A tyrosine on one helix of the target, flanked by lysines and arginines, marked the site on small ribosomal subunit protein uS8 from the Parcubacteria group. The binder was a 63-residue minibinder with two helices. All structures and binding effects described here were computed, not measured.

Target sequence: MTDPIADMLTRIKNAYAVKKETVSVPYSKFKYALAQVLGKEGFVMEVERKGRGVKRTIAIKLNYVEGEPAVTNFKRISKPGQRTYSGYSEISKHRRGRGMAILSTPQGLLTDKEARKNKIGGEILCEIW

Starting binder: GPSPEEREDLEELLEELEAFLKLLEFLYEMSKAEGDEAEAAKSARWYRRTVAKMERIRARLAQ

Predicted structure:
Amino acid sequence: MTDPIADMLTRIKNAYAVKKETVSVPYSKFKYALAQVLGKEGFVMEVERKGRGVKRTIAIKLNYVEGEPAVTNFKRISKPGQRTYSGYSEISKHRRGRGMAILSTPQGLLTDKEARKNKIGGEILCEIW
Amino acid sequence: GPSPEEREDLEELLEELEAFLKLLEFLYEMSKAEGDEAEAAKSARWYRRTVAKMERIRARLAQ
């Protein structure tokens, strides 16, 4: 497992593609923090840590709006072995009209909007649309 | 009540949720300062959900 974040995003994407209600991924503090941000932004509906010790998982309830997935796709940006960083004023380059980016910053995991408002840059983890 | 192992896991979870609450408070105040009511509402909603979850965990720990 060389990229646990990419694995988590792929599992969520695949679960949406087959219209599942939930998906589980192996737990880590970082994945849990990322899942919480996805929930706050509406890309998933509910996020729960389950189990004990090394068997812990994150149970994610998917969000369907009028029967359609809340997420069309994820794109993994920064990867192990090739990290990608951005200043807050440069984040808009991946821009828009499509979705948002999630960054890892000293203030925590922030969306591109939040990073710009806070005037803080960081590592671009993924894009979501 | 919870086993000693479950107590450790629940206390760790409380710490993680407390960190998320602090982030949500920060984001809420930033959104309010900029007049962004939609973003403030997202933070407030998730703050309330997180507090409720923490209270359930504390109740479990009190058993």

The binder's first helix ran from the target's Arg52 and Arg56, past Tyr32 and Gln36, to Lys117 and Asn118. Its second helix lay along the target's Gly39 to Val47. This design was the first lead.

Our model suggested that E12V/K53E severely hindered recognition of the target. Binder Glu12 had formed salt bridges with target Lys29 and Arg56, and binder Lys53 had hydrogen-bonded to the backbone of target Val47. Neither replacement could offer the same chemistry, and the mutant could not be placed reliably.

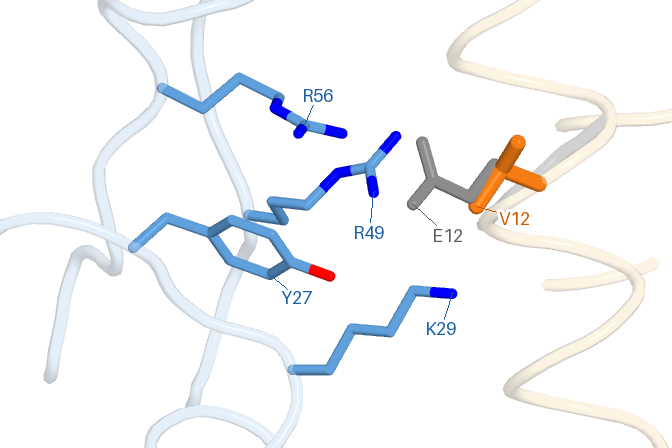
E12V overlaid on the earlier pose near target Lys29, Arg49 and Arg56, with the old side chain gray, the new one orange and target residues blue. Dashes in these pictures mark polar contacts in a single prediction; some don't hold up in repeat predictions, and the text doesn't count them.

Per the model, E16R/L27K probably impaired recognition greatly. Binder Glu16 had engaged target Tyr27, Tyr32 and Arg49, while binder Leu27 had rested against target Glu114. No dependable pose emerged, perhaps because both mutations brought positive charge to an already basic surface.

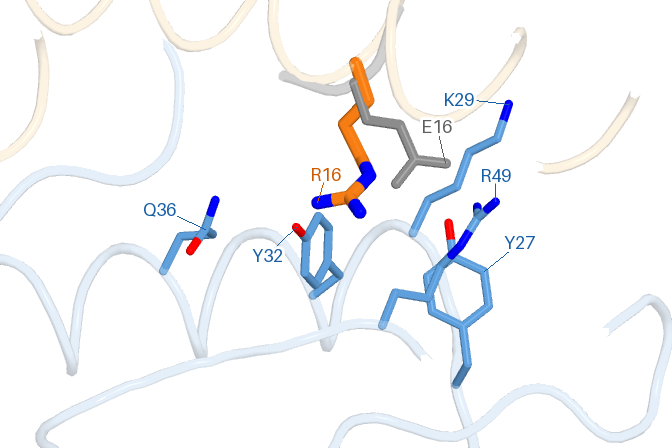
E16R overlaid on the earlier pose near target Tyr27, Tyr32 and Arg49.

Carrying L27Q/R49F, the modelled complex appeared far less stable than the current lead. Binder Gln27 added hydrogen bonds to target Lys40 and Glu114, but binder Phe49 found no lasting partner, where arginine had bonded to the backbone of target Met45. That loss may have outweighed the gain.

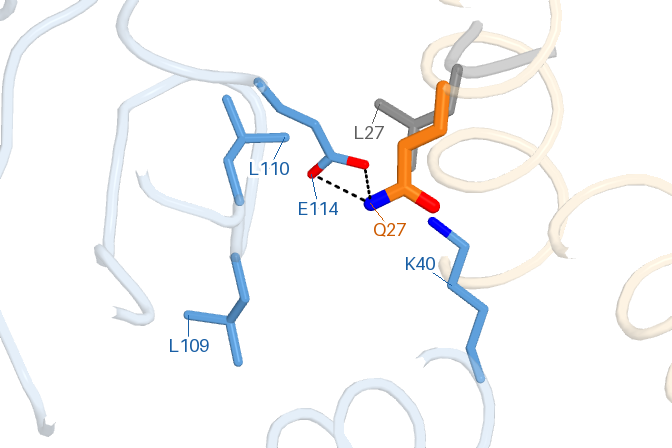
L27Q beside target Lys40 and Glu114.

With E6Q/K42Q, predicted engagement of the target was badly impaired. Binder Gln6 still lay against target Arg52, and binder Gln42 against target Lys40, but the original salt bridges to target Arg52 and Glu41 were gone. Charge seemed to matter at one or both positions.

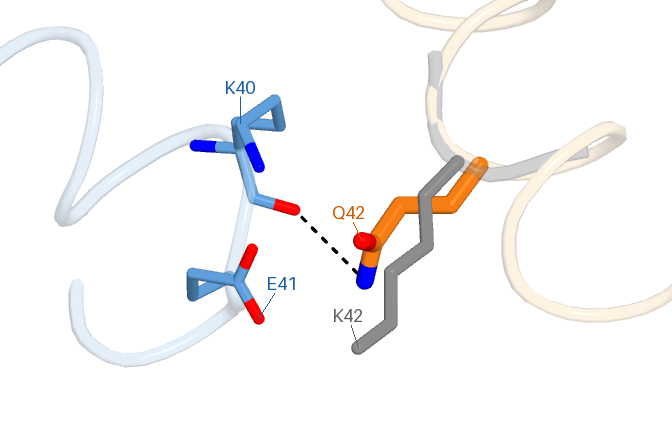
K42Q beside target Lys40 and Glu41.

For F20Q/L23D, the predicted verdict was an improved binder. Binder Gln20 kept phenylalanine's contact with target Gln36, while binder Asp23 gave up leucine's faint touch on target Gln107, Leu109 and Leu110. Elsewhere, binder Arg45 and Trp46 gained hydrogen bonds to the target's Lys40 backbone and Gln36, respectively, although binder Asp9 lost its bridge to target Arg56. The mutated side chains did little to explain the gain. This mutant became the current lead.

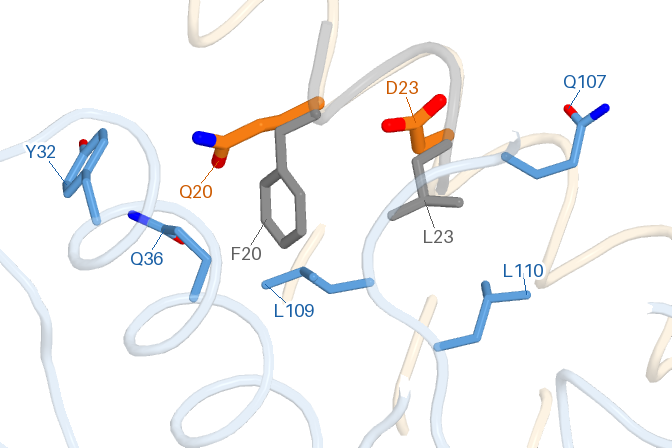
F20Q/L23D with target Tyr32, Gln36, Gln107, Leu109 and Leu110.

Relative to the current lead, E34W/R49V was predicted to bind far worse. Binder Glu34 had lain against target Lys117, and binder Arg49 had reached the target's Met45 backbone and Glu46. The mutant had no trustworthy pose, and it was the second large setback to involve removing that arginine.

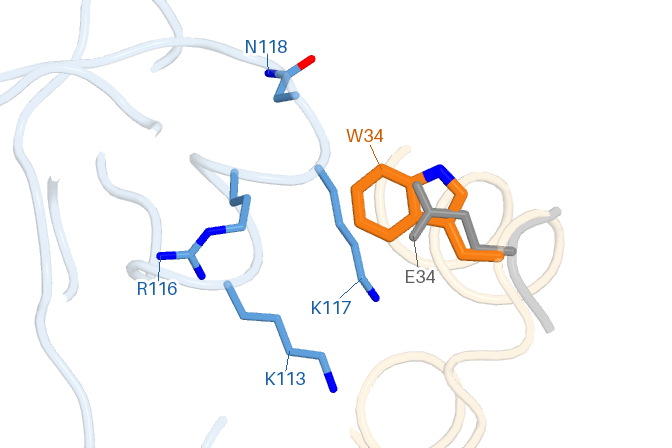
E34W overlaid on the earlier pose near target Lys113, Lys117 and Asn118.

The model suggested that L17M/M30E hindered recognition. Binder position 17 only grazed target Tyr32 with either side chain. Binder Met30 had spread across target Glu114, Lys117 and Asn118, whereas glutamate kept Lys117 and hydrogen-bonded to Asn118 but left Glu114. An acid was plausibly a poor neighbour for that acidic residue.

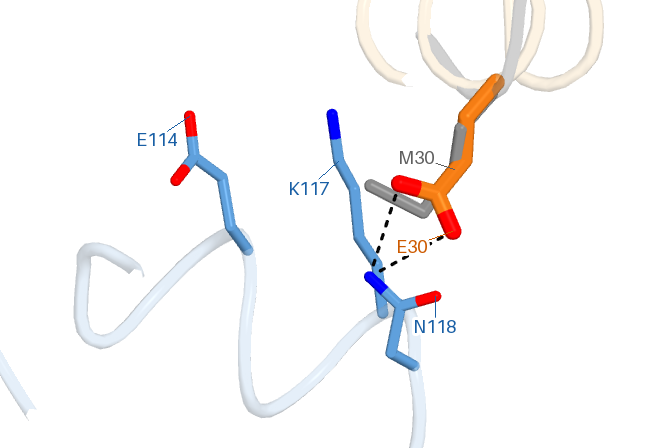
M30E beside target Glu114, Lys117 and Asn118.

According to the model, D9E/S31K probably weakened recognition sharply. Binder Asp9 had made a backbone hydrogen bond with target Arg49 and rested against Arg52, while binder Ser31 had just brushed target Lys117. The mutant's placement was uncertain. The longer acid may have fitted poorly, or the new lysine may have been repelled by Lys117.

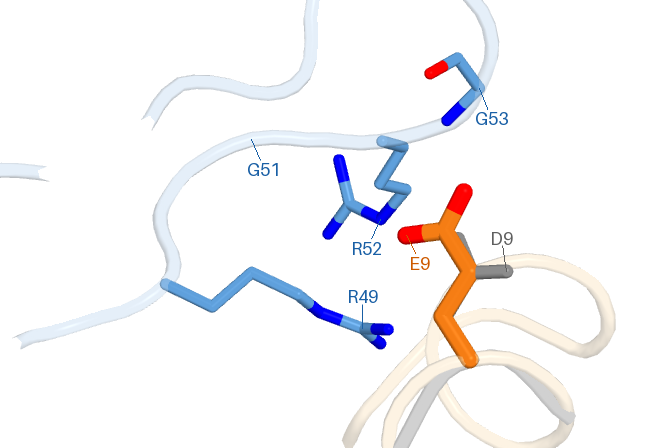
D9E overlaid on the earlier pose near target Arg49, Gly51, Arg52 and Gly53.

With E6L/D36F, the computed complex appeared much less stable than the current lead. Binder Glu6 had contacted target Arg52, and Asp36, in the binder's loop, had bridged target Lys113 and Lys117. Hydrophobic side chains could not pair with these charges, which may explain why no convincing pose was found.

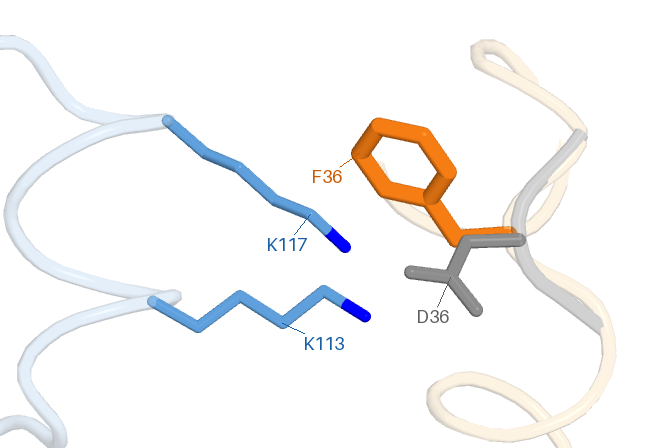
D36F overlaid on the earlier pose near target Lys113 and Lys117.

Once the binder took on E12D/E34P, its engagement was expected to be impaired. Binder Asp12 kept the salt bridge to target Arg56 and added one to Arg49, but binder Pro34 lost hold of target Lys117. Proline may also have disturbed the end of the first helix, making it the likelier cause.

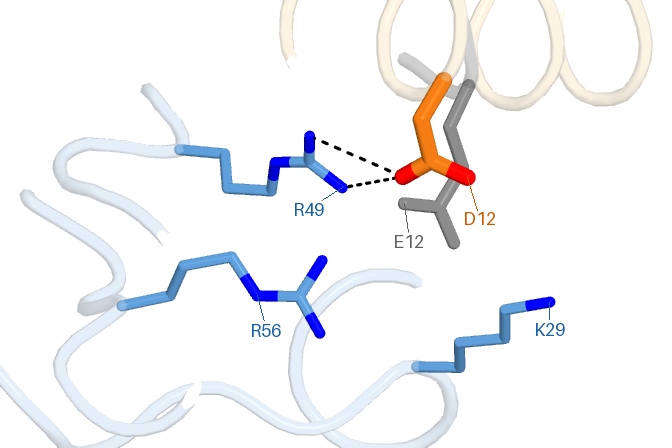
E12D beside target Lys29, Arg49 and Arg56.

The E12F/R45Y mutant was judged a much poorer binder in the prediction. It removed binder Glu12's salt bridge to target Arg56 and the arginine at binder position 45, which had bonded to the backbone of target Gly39 and Lys40. As with the earlier hydrophobic replacement of Glu12, the model could not settle on a pose.

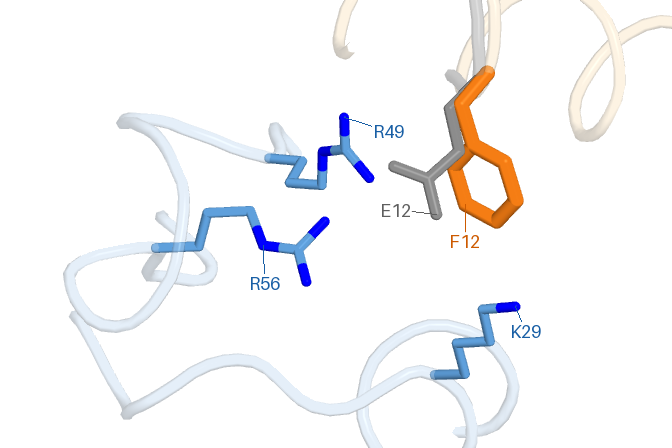
E12F overlaid on the earlier pose near target Lys29, Arg49 and Arg56.

Compared with the current lead, F26E/L27Y was predicted to bind much worse. Binder Tyr27 kept target Glu114 and reached Lys117, but binder Glu26 abandoned phenylalanine's contact with target Asn118. Despite new salt bridges elsewhere, binder Asp36 lost target Lys113 and binder Trp46 lost its bond to target Gln36. The larger ring may have unsettled the surrounding fit.

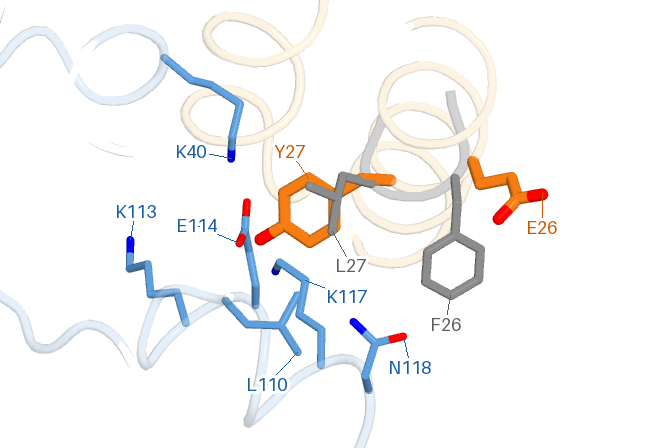
F26E/L27Y with target Lys113, Glu114, Lys117 and Asn118.

Our model indicated that L27R/W46L hindered recognition. Binder Arg27 bridged target Glu41 and Glu114 but sat close to the like-charged Lys40. Binder Leu46 touched only target Glu41, where tryptophan had covered Gly39 and Lys40 and bonded to Gln36. The binder shifted, and its Glu12 lost target Arg56, suggesting that the large ring had helped hold the pose.

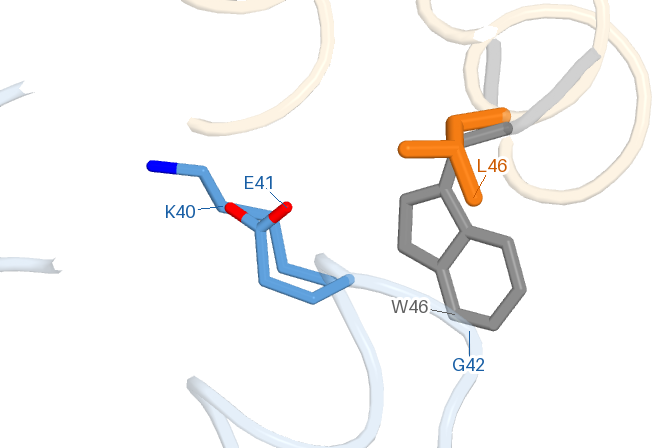
W46L beside target Lys40, Glu41 and Gly42, with the old binder overlaid on the new pose.

Per the model, D23L/E39D probably enhanced recognition. The restored binder Leu23 again skimmed target Gln107, Leu109 and Leu110. Binder Glu39 had sat near the target's acidic Glu41 and Glu114, whereas the shorter aspartate avoided them and formed salt bridges with Lys113 and Lys117. Trading repulsion for attraction was a plausible explanation, though the mutations were not tested separately. This mutant became the current lead.

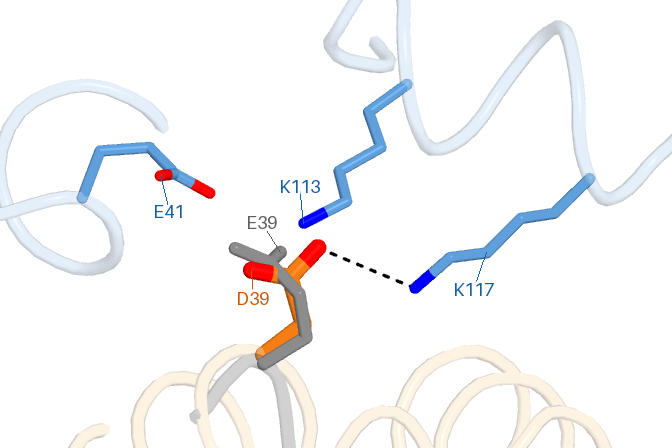
E39D beside target Glu41, Lys113 and Lys117.

Carrying L24T/D36N, the predicted complex appeared far less stable than the current lead. Binder Leu24 had lain against target Lys40, and binder Asp36 had paired with target Lys113 and Lys117. Threonine offered less nonpolar surface and asparagine no charge, and the mutant could not be positioned with any certainty.

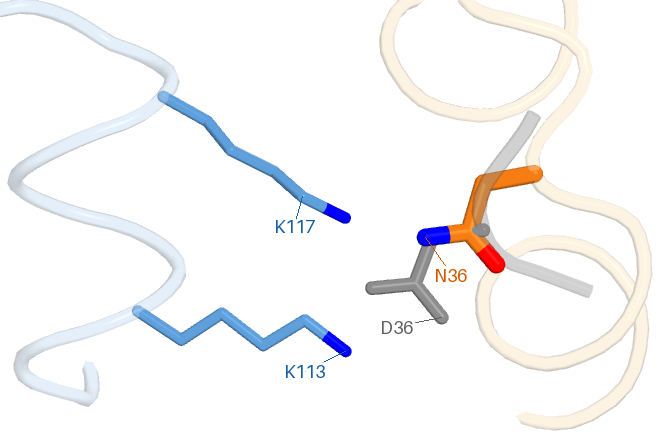
D36N overlaid on the earlier pose near target Lys113 and Lys117.

With L13I/S43H in the binder, modelled engagement was impaired. Binder Leu13 had touched target Tyr32 and Arg49, but isoleucine kept only Arg49. Binder His43 pressed against target Lys40 and Glu114, where serine had hardly reached Lys40, and binder Asp39 ended up near Glu114. Either the lost tyrosine contact or the added bulk could have been responsible.

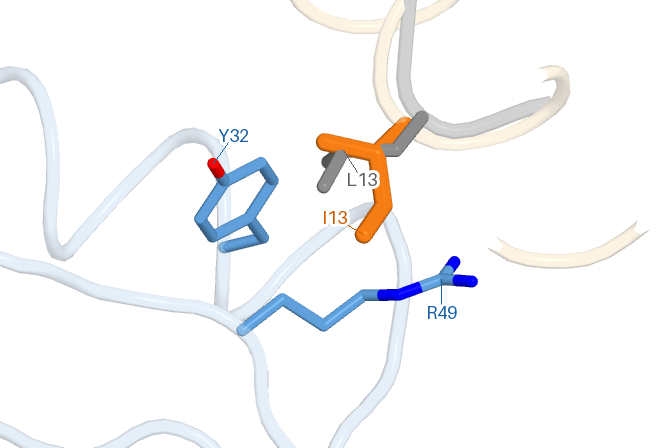
L13I beside target Tyr32 and Arg49.

The computed verdict on L13H/E16F was an improved binder. Binder His13 kept leucine's contacts and added a hydrogen bond to target Tyr32. Binder Phe16 gave up glutamate's bonds to target Tyr27 and Arg49 and instead covered Tyr32, Ala33 and Gln36, a helix face suited to a flat ring. Binder Asp9 now bridged target Arg49 and Arg56, perhaps compensating for the missing acid. This mutant became the current lead.

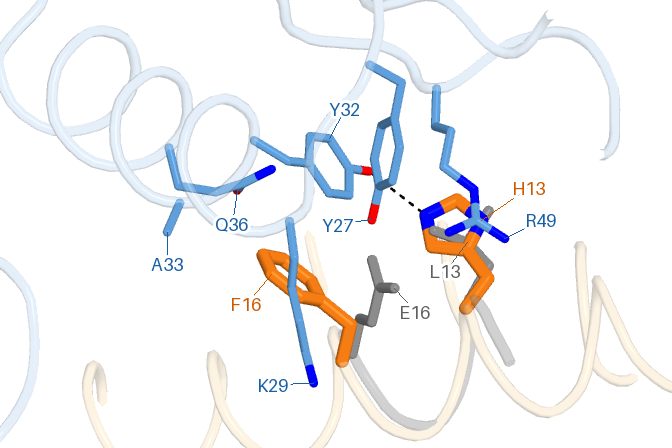
L13H/E16F with target Tyr27, Tyr32, Ala33, Gln36 and Arg49.

Relative to the current lead, H13L/Q20Y was predicted to bind worse. Binder Leu13 still touched target Tyr32 and Arg49 but could not hydrogen-bond to the tyrosine. Binder Tyr20 lay against target Gln36 as glutamine had, while binder Phe16 lost Gln36 and binder Asp9 lost its bridge to target Arg49. The result was consistent with a useful histidine, but crowding by Tyr20 could also have explained it.

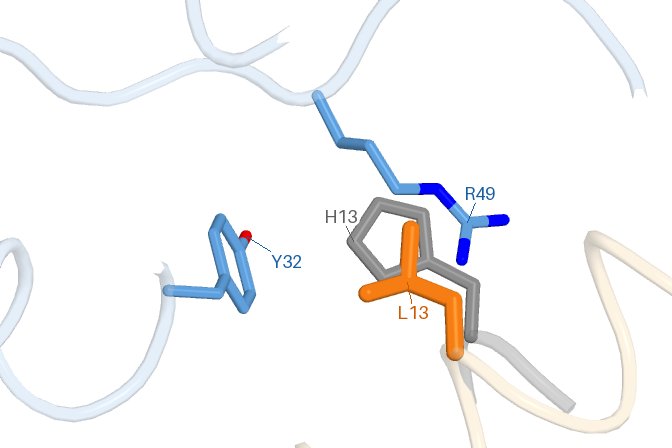
H13L beside target Tyr32 and Arg49.

The best design overall was therefore the L13H/E16F mutant, which carried L13H/E16F/F20Q/E39D relative to the start. It had a confidently modelled interface and was predicted to bind far better than the starting binder.

Final binder: GPSPEEREDLEEHLEFLEAQLKLLEFLYEMSKAEGDEADAAKSARWYRRTVAKMERIRARLAQ

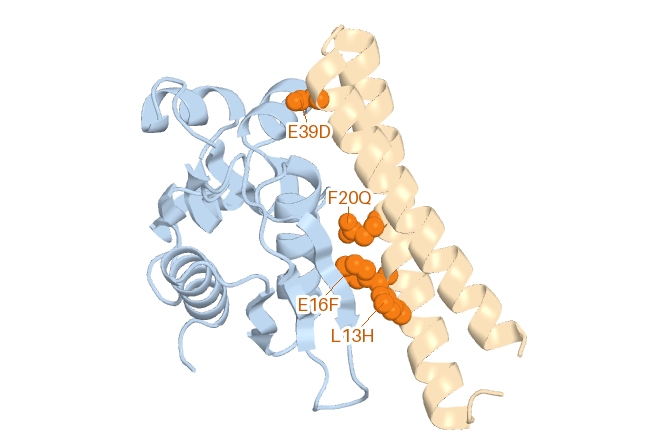
The final complex, with the target pale blue, the binder pale orange and side chains that differ from the start as orange spheres.

Since mutations came in pairs, the preference at any single position remained an inference. Overall, the predictions favored acids at both ends of the site: binder Glu6, Asp9 and Glu12 facing target Arg49, Arg52 and Arg56, and binder Asp36 and Asp39 facing target Lys113 and Lys117, with binder Glu34 alongside. In the middle, around target Tyr32 and Gln36, they favored a hydrogen-bonding ring at binder position 13, an aromatic at 16 and glutamine at 20.

They also favored keeping nonpolar side chains at binder positions 24, 26, 27 and 30, against target Lys40, Glu114, Lys117 and Asn118. On the binder's second helix, the preferred set was Trp46 over target Gly39 and Lys40, with Lys42, Arg45, Arg49 and Lys53 reaching the target's acids and exposed backbone. The changes to avoid were neutralizing the end acids, stripping those basic residues, shrinking the tryptophan and placing like charges together. Extra polar contacts at binder positions 27 and 30 never came with a predicted gain.